# Reviewing a nanobody interface on an outer-membrane lipoprotein carrier protein

The target is the outer-membrane lipoprotein carrier protein of *Catenovulum agarivorans*, possibly one domain of it. Proteins of this family ferry lipoproteins across the periplasm to the outer membrane. The binder is a nanobody of 112 residues, numbered sequentially rather than by an antibody scheme. Nothing here was tested at the bench: structures and binding effects alike are a model's predictions.

Target sequence: MQFIKKIVLGAAIAVMSNVTYANELVAELQQKLQSLAGFSAQFSQKVTDSQGKVVQTTQGQVDIVQPNKFRWQTYEPNENLLVSDGQSVWFFDPFVEQVSIYNYISLVDSNPILLLLQPTSDAWQAYEIAKVADKTYRIKAKSQEQQIDFVDLAFSETDQVTAINIKDRQNQLSEYAFSAFVEKNSGDYAANFFKFAITDGIEVDDQR

Starting nanobody, the first baseline: EVQLVESGGGLVQAGGSLRLSCVASGIDIEDNTMAWYRQPPGNERDWVATIRGQYTRSADSVKGRFTVSRDNAKNTLYLQMNSLEPEDTATYYCWDNNREIWGQGTLVTVSS

Predicted starting complex, target first:
Amino acid sequence: MQFIKKIVLGAAIAVMSNVTYANELVAELQQKLQSLAGFSAQFSQKVTDSQGKVVQTTQGQVDIVQPNKFRWQTYEPNENLLVSDGQSVWFFDPFVEQVSIYNYISLVDSNPILLLLQPTSDAWQAYEIAKVADKTYRIKAKSQEQQIDFVDLAFSETDQVTAINIKDRQNQLSEYAFSAFVEKNSGDYAANFFKFAITDGIEVDDQR
Amino acid sequence: EVQLVESGGGLVQAGGSLRLSCVASGIDIEDNTMAWYRQPPGNERDWVATIRGQYTRSADSVKGRFTVSRDNAKNTLYLQMNSLEPEDTATYYCWDNNREIWGQGTLVTVSS
């Protein structure tokens, strides 16, 4: 639960003053996301508190195949695994030896970063998008009820994702930097790559 | 100033045991995620074990032989190493994940 809240509590969209302009930016971002049918990348993450102090760093690998399939592996020393087959999301904490299981759809409403994996969804209408730099989009929920203030999503000149920055309403900043980007499709992965195998000794917390 | 200082390394026969210590100063390590790494001669630094709260994990290569623990009253992280093998020869480093700081390392040499 806590890892998904930390990773997936994650999207707020900046408000532009012109509704017509904001709608064009939503379509523009959706088109960029649709062109990224799948990829793998390495990531590093840094979490900074409201006073500018680094309180956490991680590194790992992400694999994504649209729609809604992903494997997000955080490496040692503080390892975990978040994986989705498009219907279920498994969060495995190897320290506790527990997997928590969620319906994907149930998480999207509270974790708008998962919407990035559904570029054609009508759910995008709940978000406002601003362009805060060339190739950088700010995603902010129209509702003020979310824990996340905004998500910034940055692209390279070749439209690869280079950064995701998440600001929460407590002014904590999570910065993800991506490297070693490789385009992928579903055929590049073994059939069970986007599933979690529950083995003996793993406690199951099924929240579906 | 924040420091992590490892000690307890040395020369030991295969099959022997050592306990490494990592004393922290300038920070309180209670509840921090802390880890041990090792760097064999001529190789990359490898993860050995992590403690997070009361939970621990170890690399497969040392599981069952090495145990990480923490004494909050002494502000000290430990690595108990049993059934040592020559392949365990390395410089061992303490790491505090919350502050991103390394110790200077302590050398462990395991002779056959």
């Amino acid at each position: 639960m806590q890892f998904i809240k930390k990773i997936v509590l994650g999207a707020a969209i900046a408000v532009m003053s012109n509704v017509t302009y904001a709608n064009e930016l939503v379509a523009e971002l959706q088109q960029k996301l649709q062109s990224l049918a799948g990829f793998s990348a390495q990531f590093s993450q840094k979490v900074t508190d409201s006073q500018g102090k680094v309180v956490q760093t991680t590194q790992g690998q992400v694999d994504i195949v649209q729609p809604n399939k992903f494997r997000w592996q955080t490496y040692e020393p503080n390892e975990n695994l978040l994986v989705s087959d498009g219907q279920s999301v498994w969060f495995f904490d190897p320290f506790v030896e527990q997997v928590s299981i969620y319906n994907y759809i149930s998480l999207v409403d509270s974790n708008p970063i998962l919407l990035l994996l559904q570029p054609t969804s009508d759910a995008w209408q709940a978000y406002e998008i601003a362009k805060v730099a060339d190739k950088t989009y700010r995603i902010k929920a129209k509702s003020q009820e979310q824990q996340i203030d905004f998500v910034d999503l940055a692209f390279s000149e070749t439209d690869q994702v280079t950064a995701i920055n998440i600001k929460d309403r407590q002014n904590q900043l999570s910065e993800y930097a991506f490297s070693a980007f490789v385009e992928k499709n579903s055929g590049d992965y073994a059939a069970n790559f986007f599933k979690f195998a529950i083995t003996d000794g793993i406690e199951v917390d099924d929240q579906r | 100033e924040v420091q992590l200082v490892e000690s307890g390394g040395g020369l030991v026969q295969a099959g022997g045991s050592l306990r490494l210590s990592c004393v922290a100063s300038g920070i309180d390590i209670e509840d921090n995620t802390m880890a041990w790494y090792r760097q064999p001669p001529g190789n990359e630094r490898d993860w050995v074990a992590t403690i997070r709260g009361q939970y621990t994990r170890s690399a497969d290569s040392v599981k069952g032989r090495f145990t990480v623990s923490r004494d909050n009253a002494k502000n000290t992280l430990y690595l108990q190493m049993n059934s040592l093998e020559p392949e365990d020869t390395a410089t061992y480093y303490c790491w505090d994940n919350n502050r991103e700081i390394w110790g200077q390392g302590t050398l462990v040499t395991v002779s056959s």

## The site

The target offers a strand segment (V55, Q56, T57, Q59) with V54 beside it, a loop from E76 to E79, and D93 leading into the loop residues P94, F95 and V96. The site mixes greasy surface with two acidic residues, D93 and E79, and has basic K53 at its border.

In the starting model, binder T33 in CDR1 sits against N78, and framework W47 covers E76 and P77. CDR2 supplies T50 at P77 and F95, R52 at D93, Y55 at F95 and V96, and R57 at E79. CDR3 lies along the strand, with N97 on P77 and E100 on T57.

## N78 and the ends of the paratope

The first mutant carries T33->S + R52->Y + N97->L + N98->I. In the baseline, T33 touches N78, R52 hydrogen-bonds N78 and forms a salt bridge with D93, N97 rests on P77, and N98 only grazes V54 to Q56. Predicted binding is far weaker, and the baseline stays. The model finds no reliable placement, so no new contacts can be read. Losing R52's positive charge opposite D93 may contribute, but the four mutations are not separated.

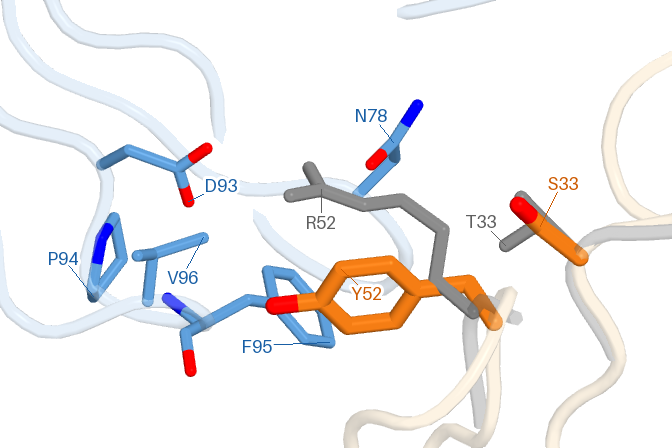
R52->Y and T33->S laid onto the baseline pose, with old side chains gray, new ones orange and target residues N78, D93, P94, F95 and V96 blue. In every panel, a dashed line is a polar contact in that particular model; the text follows the consensus of the predictions, so the two can differ.

The next mutant pairs T33->V + E100->R. T33 touches N78; E100, in CDR3, hydrogen-bonds T57 and lies against it. This pair ranks better and becomes the baseline. V33 still meets N78, and R100 still bonds and touches T57. Since the listed contacts are unchanged, they don't explain the gain, nor show which mutation brings it.

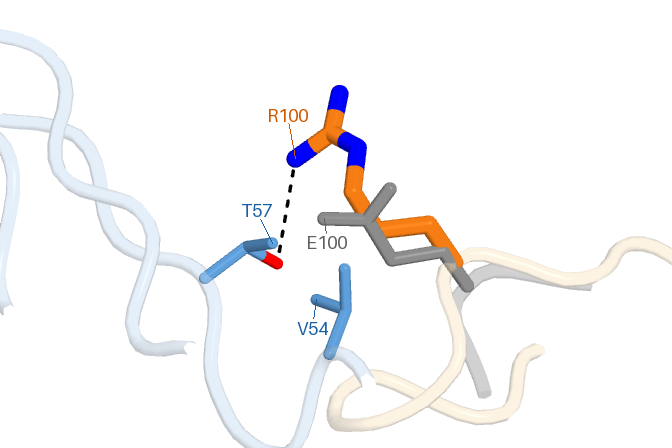
E100->R beside target residues V54 and T57.

V33->Y then changes CDR1 alone, where V33 lies against N78. It is predicted to be severely damaging, so V33 remains. No trustworthy pose emerges; tyrosine's much larger side chain probably does not fit where valine does.

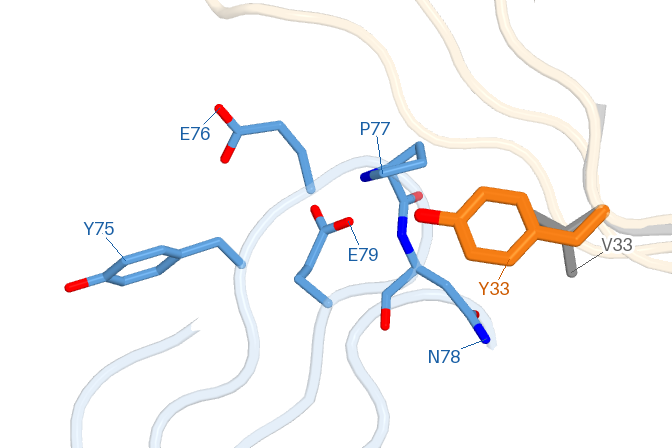
V33->Y laid onto the baseline pose, near target residues E76, P77 and N78.

## The acidic residues facing CDR2

R57->W + R100->L touches both ends of the interface. R57, in CDR2, forms a salt bridge with E79 and also covers P94 and F95, while R100 bonds to T57. Computed binding drops sharply and the baseline holds. With no dependable pose, the likeliest reading is that two positive charges are lost, one of them paired with E79, though the mutations' shares are unknown.

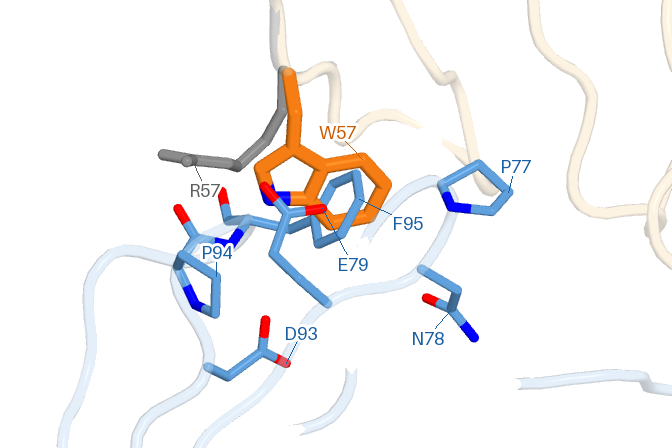
R57->W laid onto the baseline pose, with target residues E79, P94 and F95 among those drawn.

R52->N is a single mutation in CDR2. R52 hydrogen-bonds N78, pairs with D93 and lies on F95. The mutant ranks worse, a plain loss rather than a collapse, and is not kept. N52 retains the N78 bond and the F95 contact but not the salt bridge, which probably accounts for some of the loss, as asparagine is uncharged. Nearby, N97 also loses its hydrogen bonds to T57, while R100 gains contact with V54.

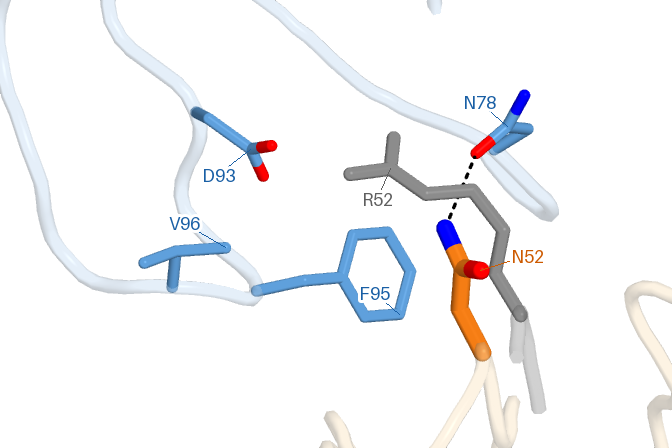
R52->N near target residues N78, D93 and F95.

At the same position, R52->H replaces the same arginine and its contacts with N78, D93 and F95. Predicted binding is far weaker, and R52 stays. The pose is too uncertain to read. Histidine is mostly neutral at ordinary pH, so a weakened pairing with D93 is plausible, but that does not explain why it fares worse than asparagine.

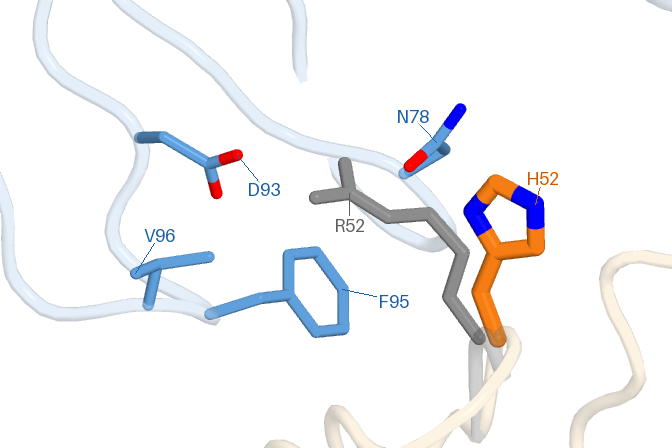
R52->H laid onto the baseline pose, near target residues N78, D93 and F95.

## CDR3 along the strand, and the E79 corner

N98->V is a single mutation in CDR3. N98's side chain hydrogen-bonds the backbone of V55 and rests on that residue. The change is predicted to be advantageous, and V98 joins the baseline. It now covers both V54 and V55, although R100 loses its hydrogen bond to T57. A nonpolar side chain against two valines is the probable benefit.

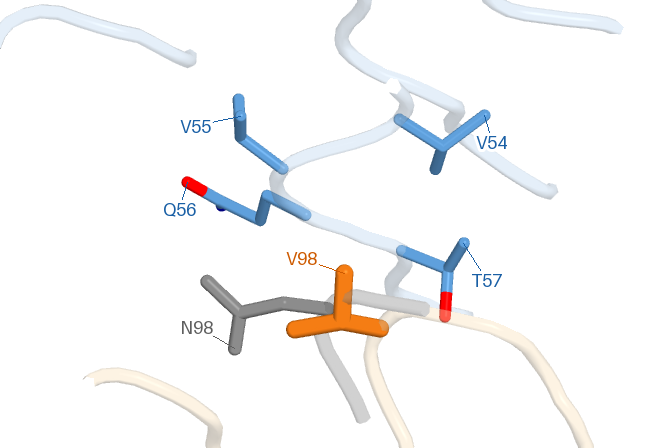
N98->V beside target residues V54 and V55.

R57->Y returns to CDR2 on its own, replacing the arginine that pairs with E79 and lies over P94 and F95. Computed binding falls steeply, so R57 stays. The model gives no steady pose. Tyrosine could still offer a ring to F95, but it has no positive charge for E79, the likely problem.

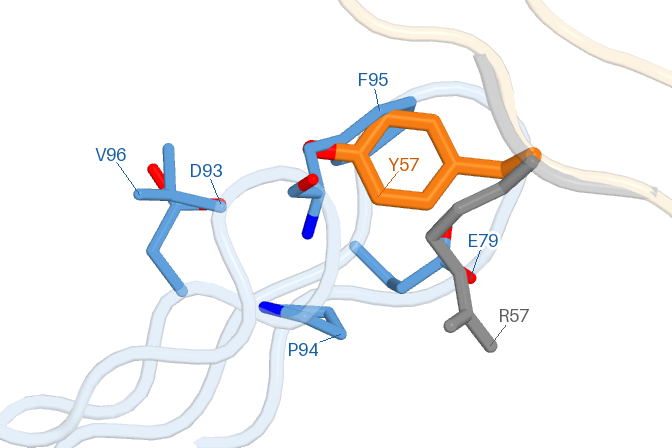
R57->Y laid onto the baseline pose, near target residues E79, P94 and F95.

The next mutant combines T50->I + T56->L + V98->L + R100->A. T50's side chain bonds the backbone of P77 and touches F95; T56 just brushes F95; V98 covers V54 and V55; R100 lies on T57. The set ranks far worse and is dropped. No contacts can be assigned with confidence. Isoleucine cannot make T50's hydrogen bond, one possible cause among four.

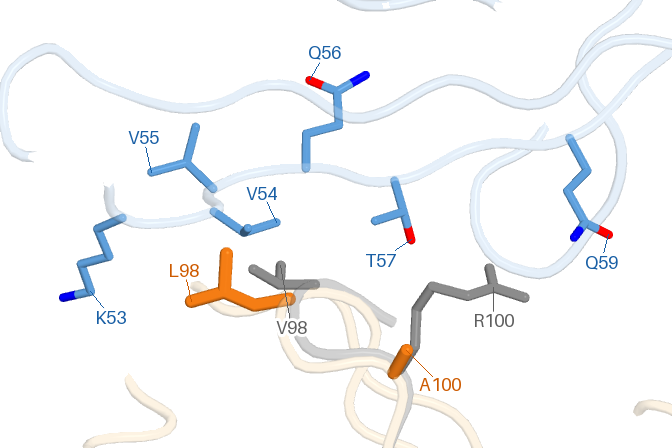
V98->L and R100->A laid onto the baseline pose, near target residues V54, V55 and T57.

R57->N + N97->H + V98->S + R100->L changes three CDR3 contacts along with R57's salt bridge to E79. N97 rests on P77 and bonds T57 through both its backbone and its side chain; V98 covers V54 and V55; R100 touches T57. Predicted binding is much weaker, leaving the baseline in place. The binding mode is unresolved. Loss of charge at E79 and of nonpolar surface at the valines are both plausible, but inseparable.

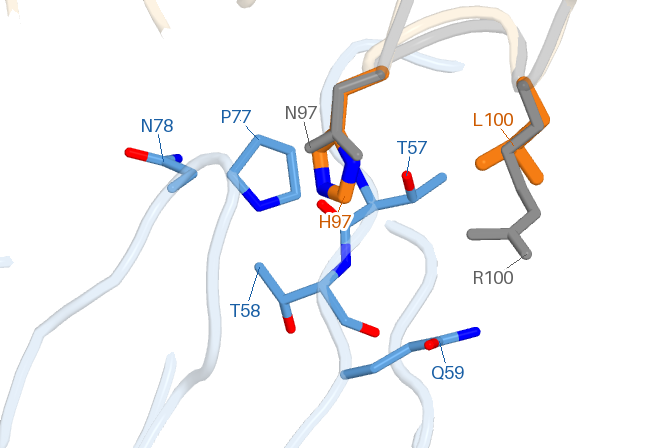
N97->H and R100->L laid onto the baseline pose, near target residues T57 and P77.

## The F95 loop and the K53 border

V33->M + Y55->F + R57->G + W95->Y spans all three CDRs. V33 meets N78, Y55 lies on F95 and V96, R57 pairs with E79, and W95 makes only marginal contact with P77. The combination is predicted to be highly damaging and is set aside. No pose is secure enough to interpret. Glycine removes R57's whole side chain, charge included, which probably hurts, but the other three changes cloud the picture.

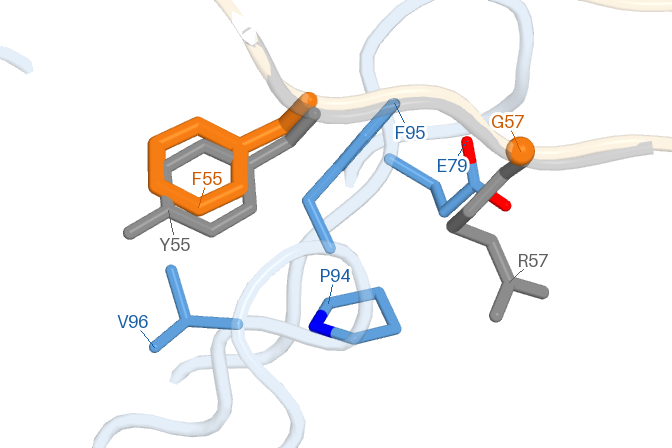
Y55->F and R57->G laid onto the baseline pose, near target residues E79, F95 and V96.

D31->N + N32->D + G53->D + R99->N works mostly away from the contacts. Binder residues D31, N32 and G53 have no steady contact with the target, while R99 sits near K53, positive beside positive. This mutant ranks better, and all four mutations enter the baseline. N99 makes no steady contact, R100 regains its bond to T57, and R52 loses its bond to N78 but keeps D93. Relief of the repulsion at K53 is a sensible guess, though the set is never split.

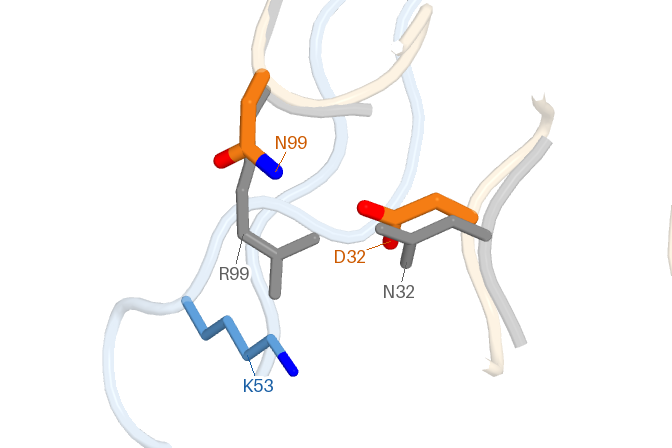
R99->N and N32->D, with target residue K53 drawn.

R57->F replaces the CDR2 arginine that pairs with E79 and covers P94 and F95. Binding is computed to be far weaker, so the arginine stays. Again the pose is unreliable. Phenylalanine is aromatic but uncharged, so the unmet charge on E79 is the likely cost.

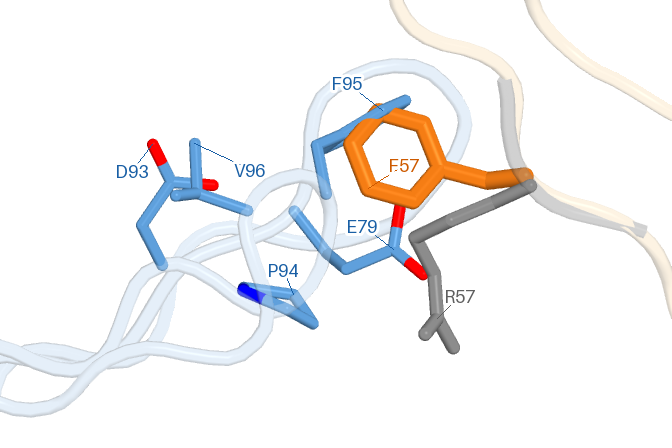
R57->F laid onto the baseline pose, near target residues E79, P94 and F95.

A35->L + Y55->F + R57->K + N97->S follows. A35 touches P77, Y55 lies on F95 and V96, R57 pairs with E79, and N97 bonds T57 and rests on P77. The mutant ranks far worse and is not carried forward. Its contacts cannot be read. Lysine keeps the positive charge, so charge loss at R57 is not the explanation; leucine's extra bulk at A35 is one candidate, untested alone.

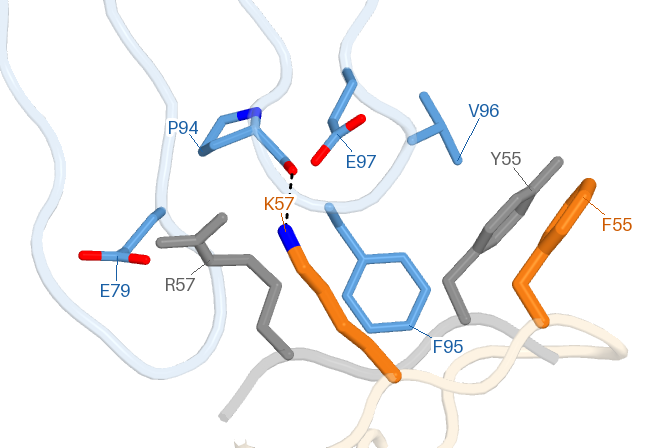
R57->K and Y55->F near target residues E79, F95 and V96.

## CDR1 packing and the CDR3 tip

V33->M is now made alone, at the CDR1 position resting on N78. Predicted binding drops severely, and V33 is retained. M33 reaches both P77 and N78, yet A35 loses P77, R57 loses its packing on E79, and N97 loses its backbone hydrogen bond to T57. The longer side chain probably disturbs its neighbours more than its added contact repays.

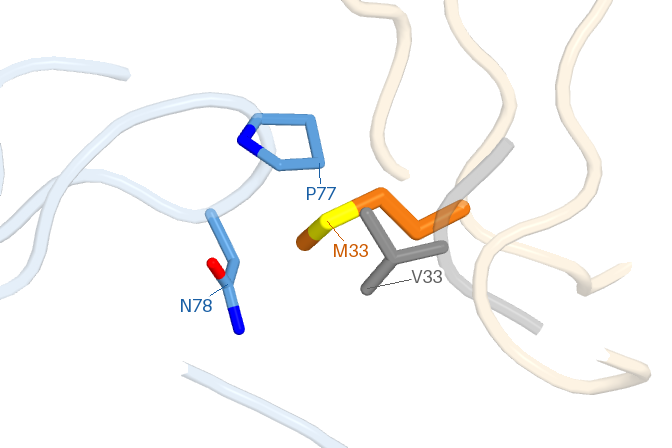
V33->M beside target residues P77 and N78.

D28->T + E30->S + S58->A + R100->K changes three binder residues without steady target contacts, plus R100, which bonds and touches T57. It ranks far worse, and the baseline is unchanged. K100 still touches T57 but no longer bonds it; V98 loses V54, while R52 regains its bond to N78. These modest shifts do not explain so large a drop.

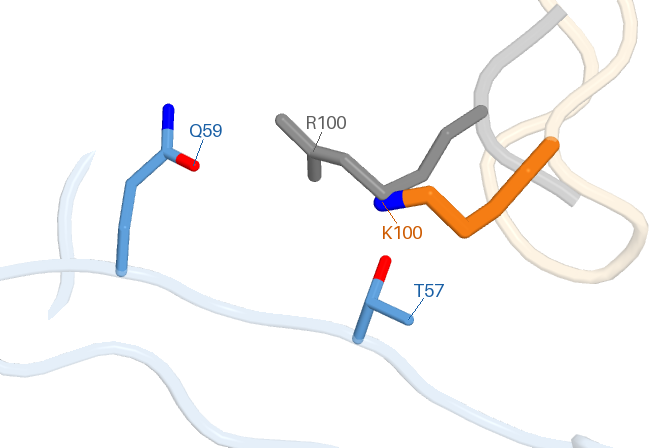
R100->K near target residues T57 and Q59.

D53->G + V98->G + N99->R + R100->K alters CDR2 and the CDR3 tip. D53 and N99 have no steady contact, V98 covers V54 and V55, and R100 bonds T57. The combination is predicted to be strongly damaging and is rejected. G98 merely skims the valines, R99 again sits near K53, and K100 touches T57 without the bond, though R52 regains N78. Lost nonpolar surface and renewed like charge both fit, without being separable.

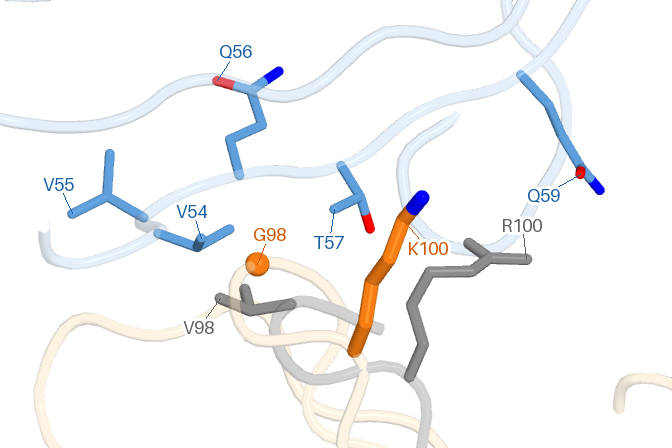
V98->G and R100->K near target residues V54, V55 and T57.

## The best design and what the site wants

The best design is the baseline set by D31->N + N32->D + G53->D + R99->N, which also carries T33->V, E100->R and N98->V. It is predicted to bind far better than the starting nanobody, with moderate confidence in its interface.

Final design: EVQLVESGGGLVQAGGSLRLSCVASGIDIENDVMAWYRQPPGNERDWVATIRDQYTRSADSVKGRFTVSRDNAKNTLYLQMNSLEPEDTATYYCWDNVNRIWGQGTLVTVSS

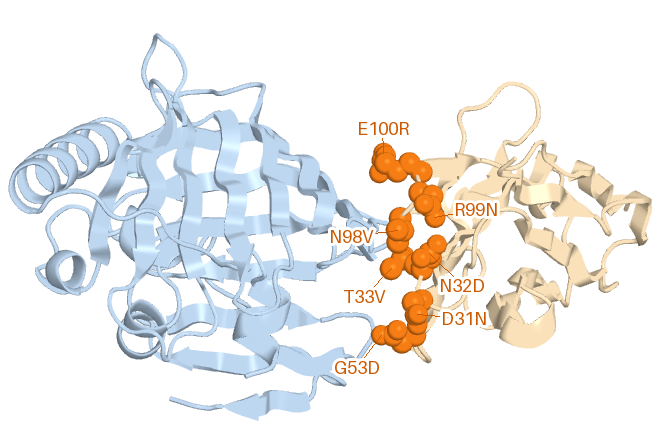
The whole complex, target pale blue and binder pale orange, with side chains that differ from the start as orange spheres.

The predictions favor arginine at the two CDR2 positions facing acid. R52 serves D93: asparagine costs binding and histidine costs more. R57 serves E79 while covering P94 and F95: tyrosine and phenylalanine each fail alone, so aromatic surface does not replace the charge. Lysine there was seen only among other changes and remains open.

At position 33, keep a compact side chain such as valine against N78; tyrosine and methionine are both predicted to be highly damaging. At position 98, valine suits V54 and V55 better than asparagine. Isoleucine, leucine, serine and glycine appear only in failing combinations, so their own effects are unknown.

R100 at T57 belongs to the best design, but neither its arrival nor its replacements were isolated. The same caution covers T50, Y55 and N97, whose contacts with P77, F95, V96 and T57 are worth preserving until single changes say otherwise. Near K53, avoiding positive charge at position 99 is reasonable, though only grouped mutations support it.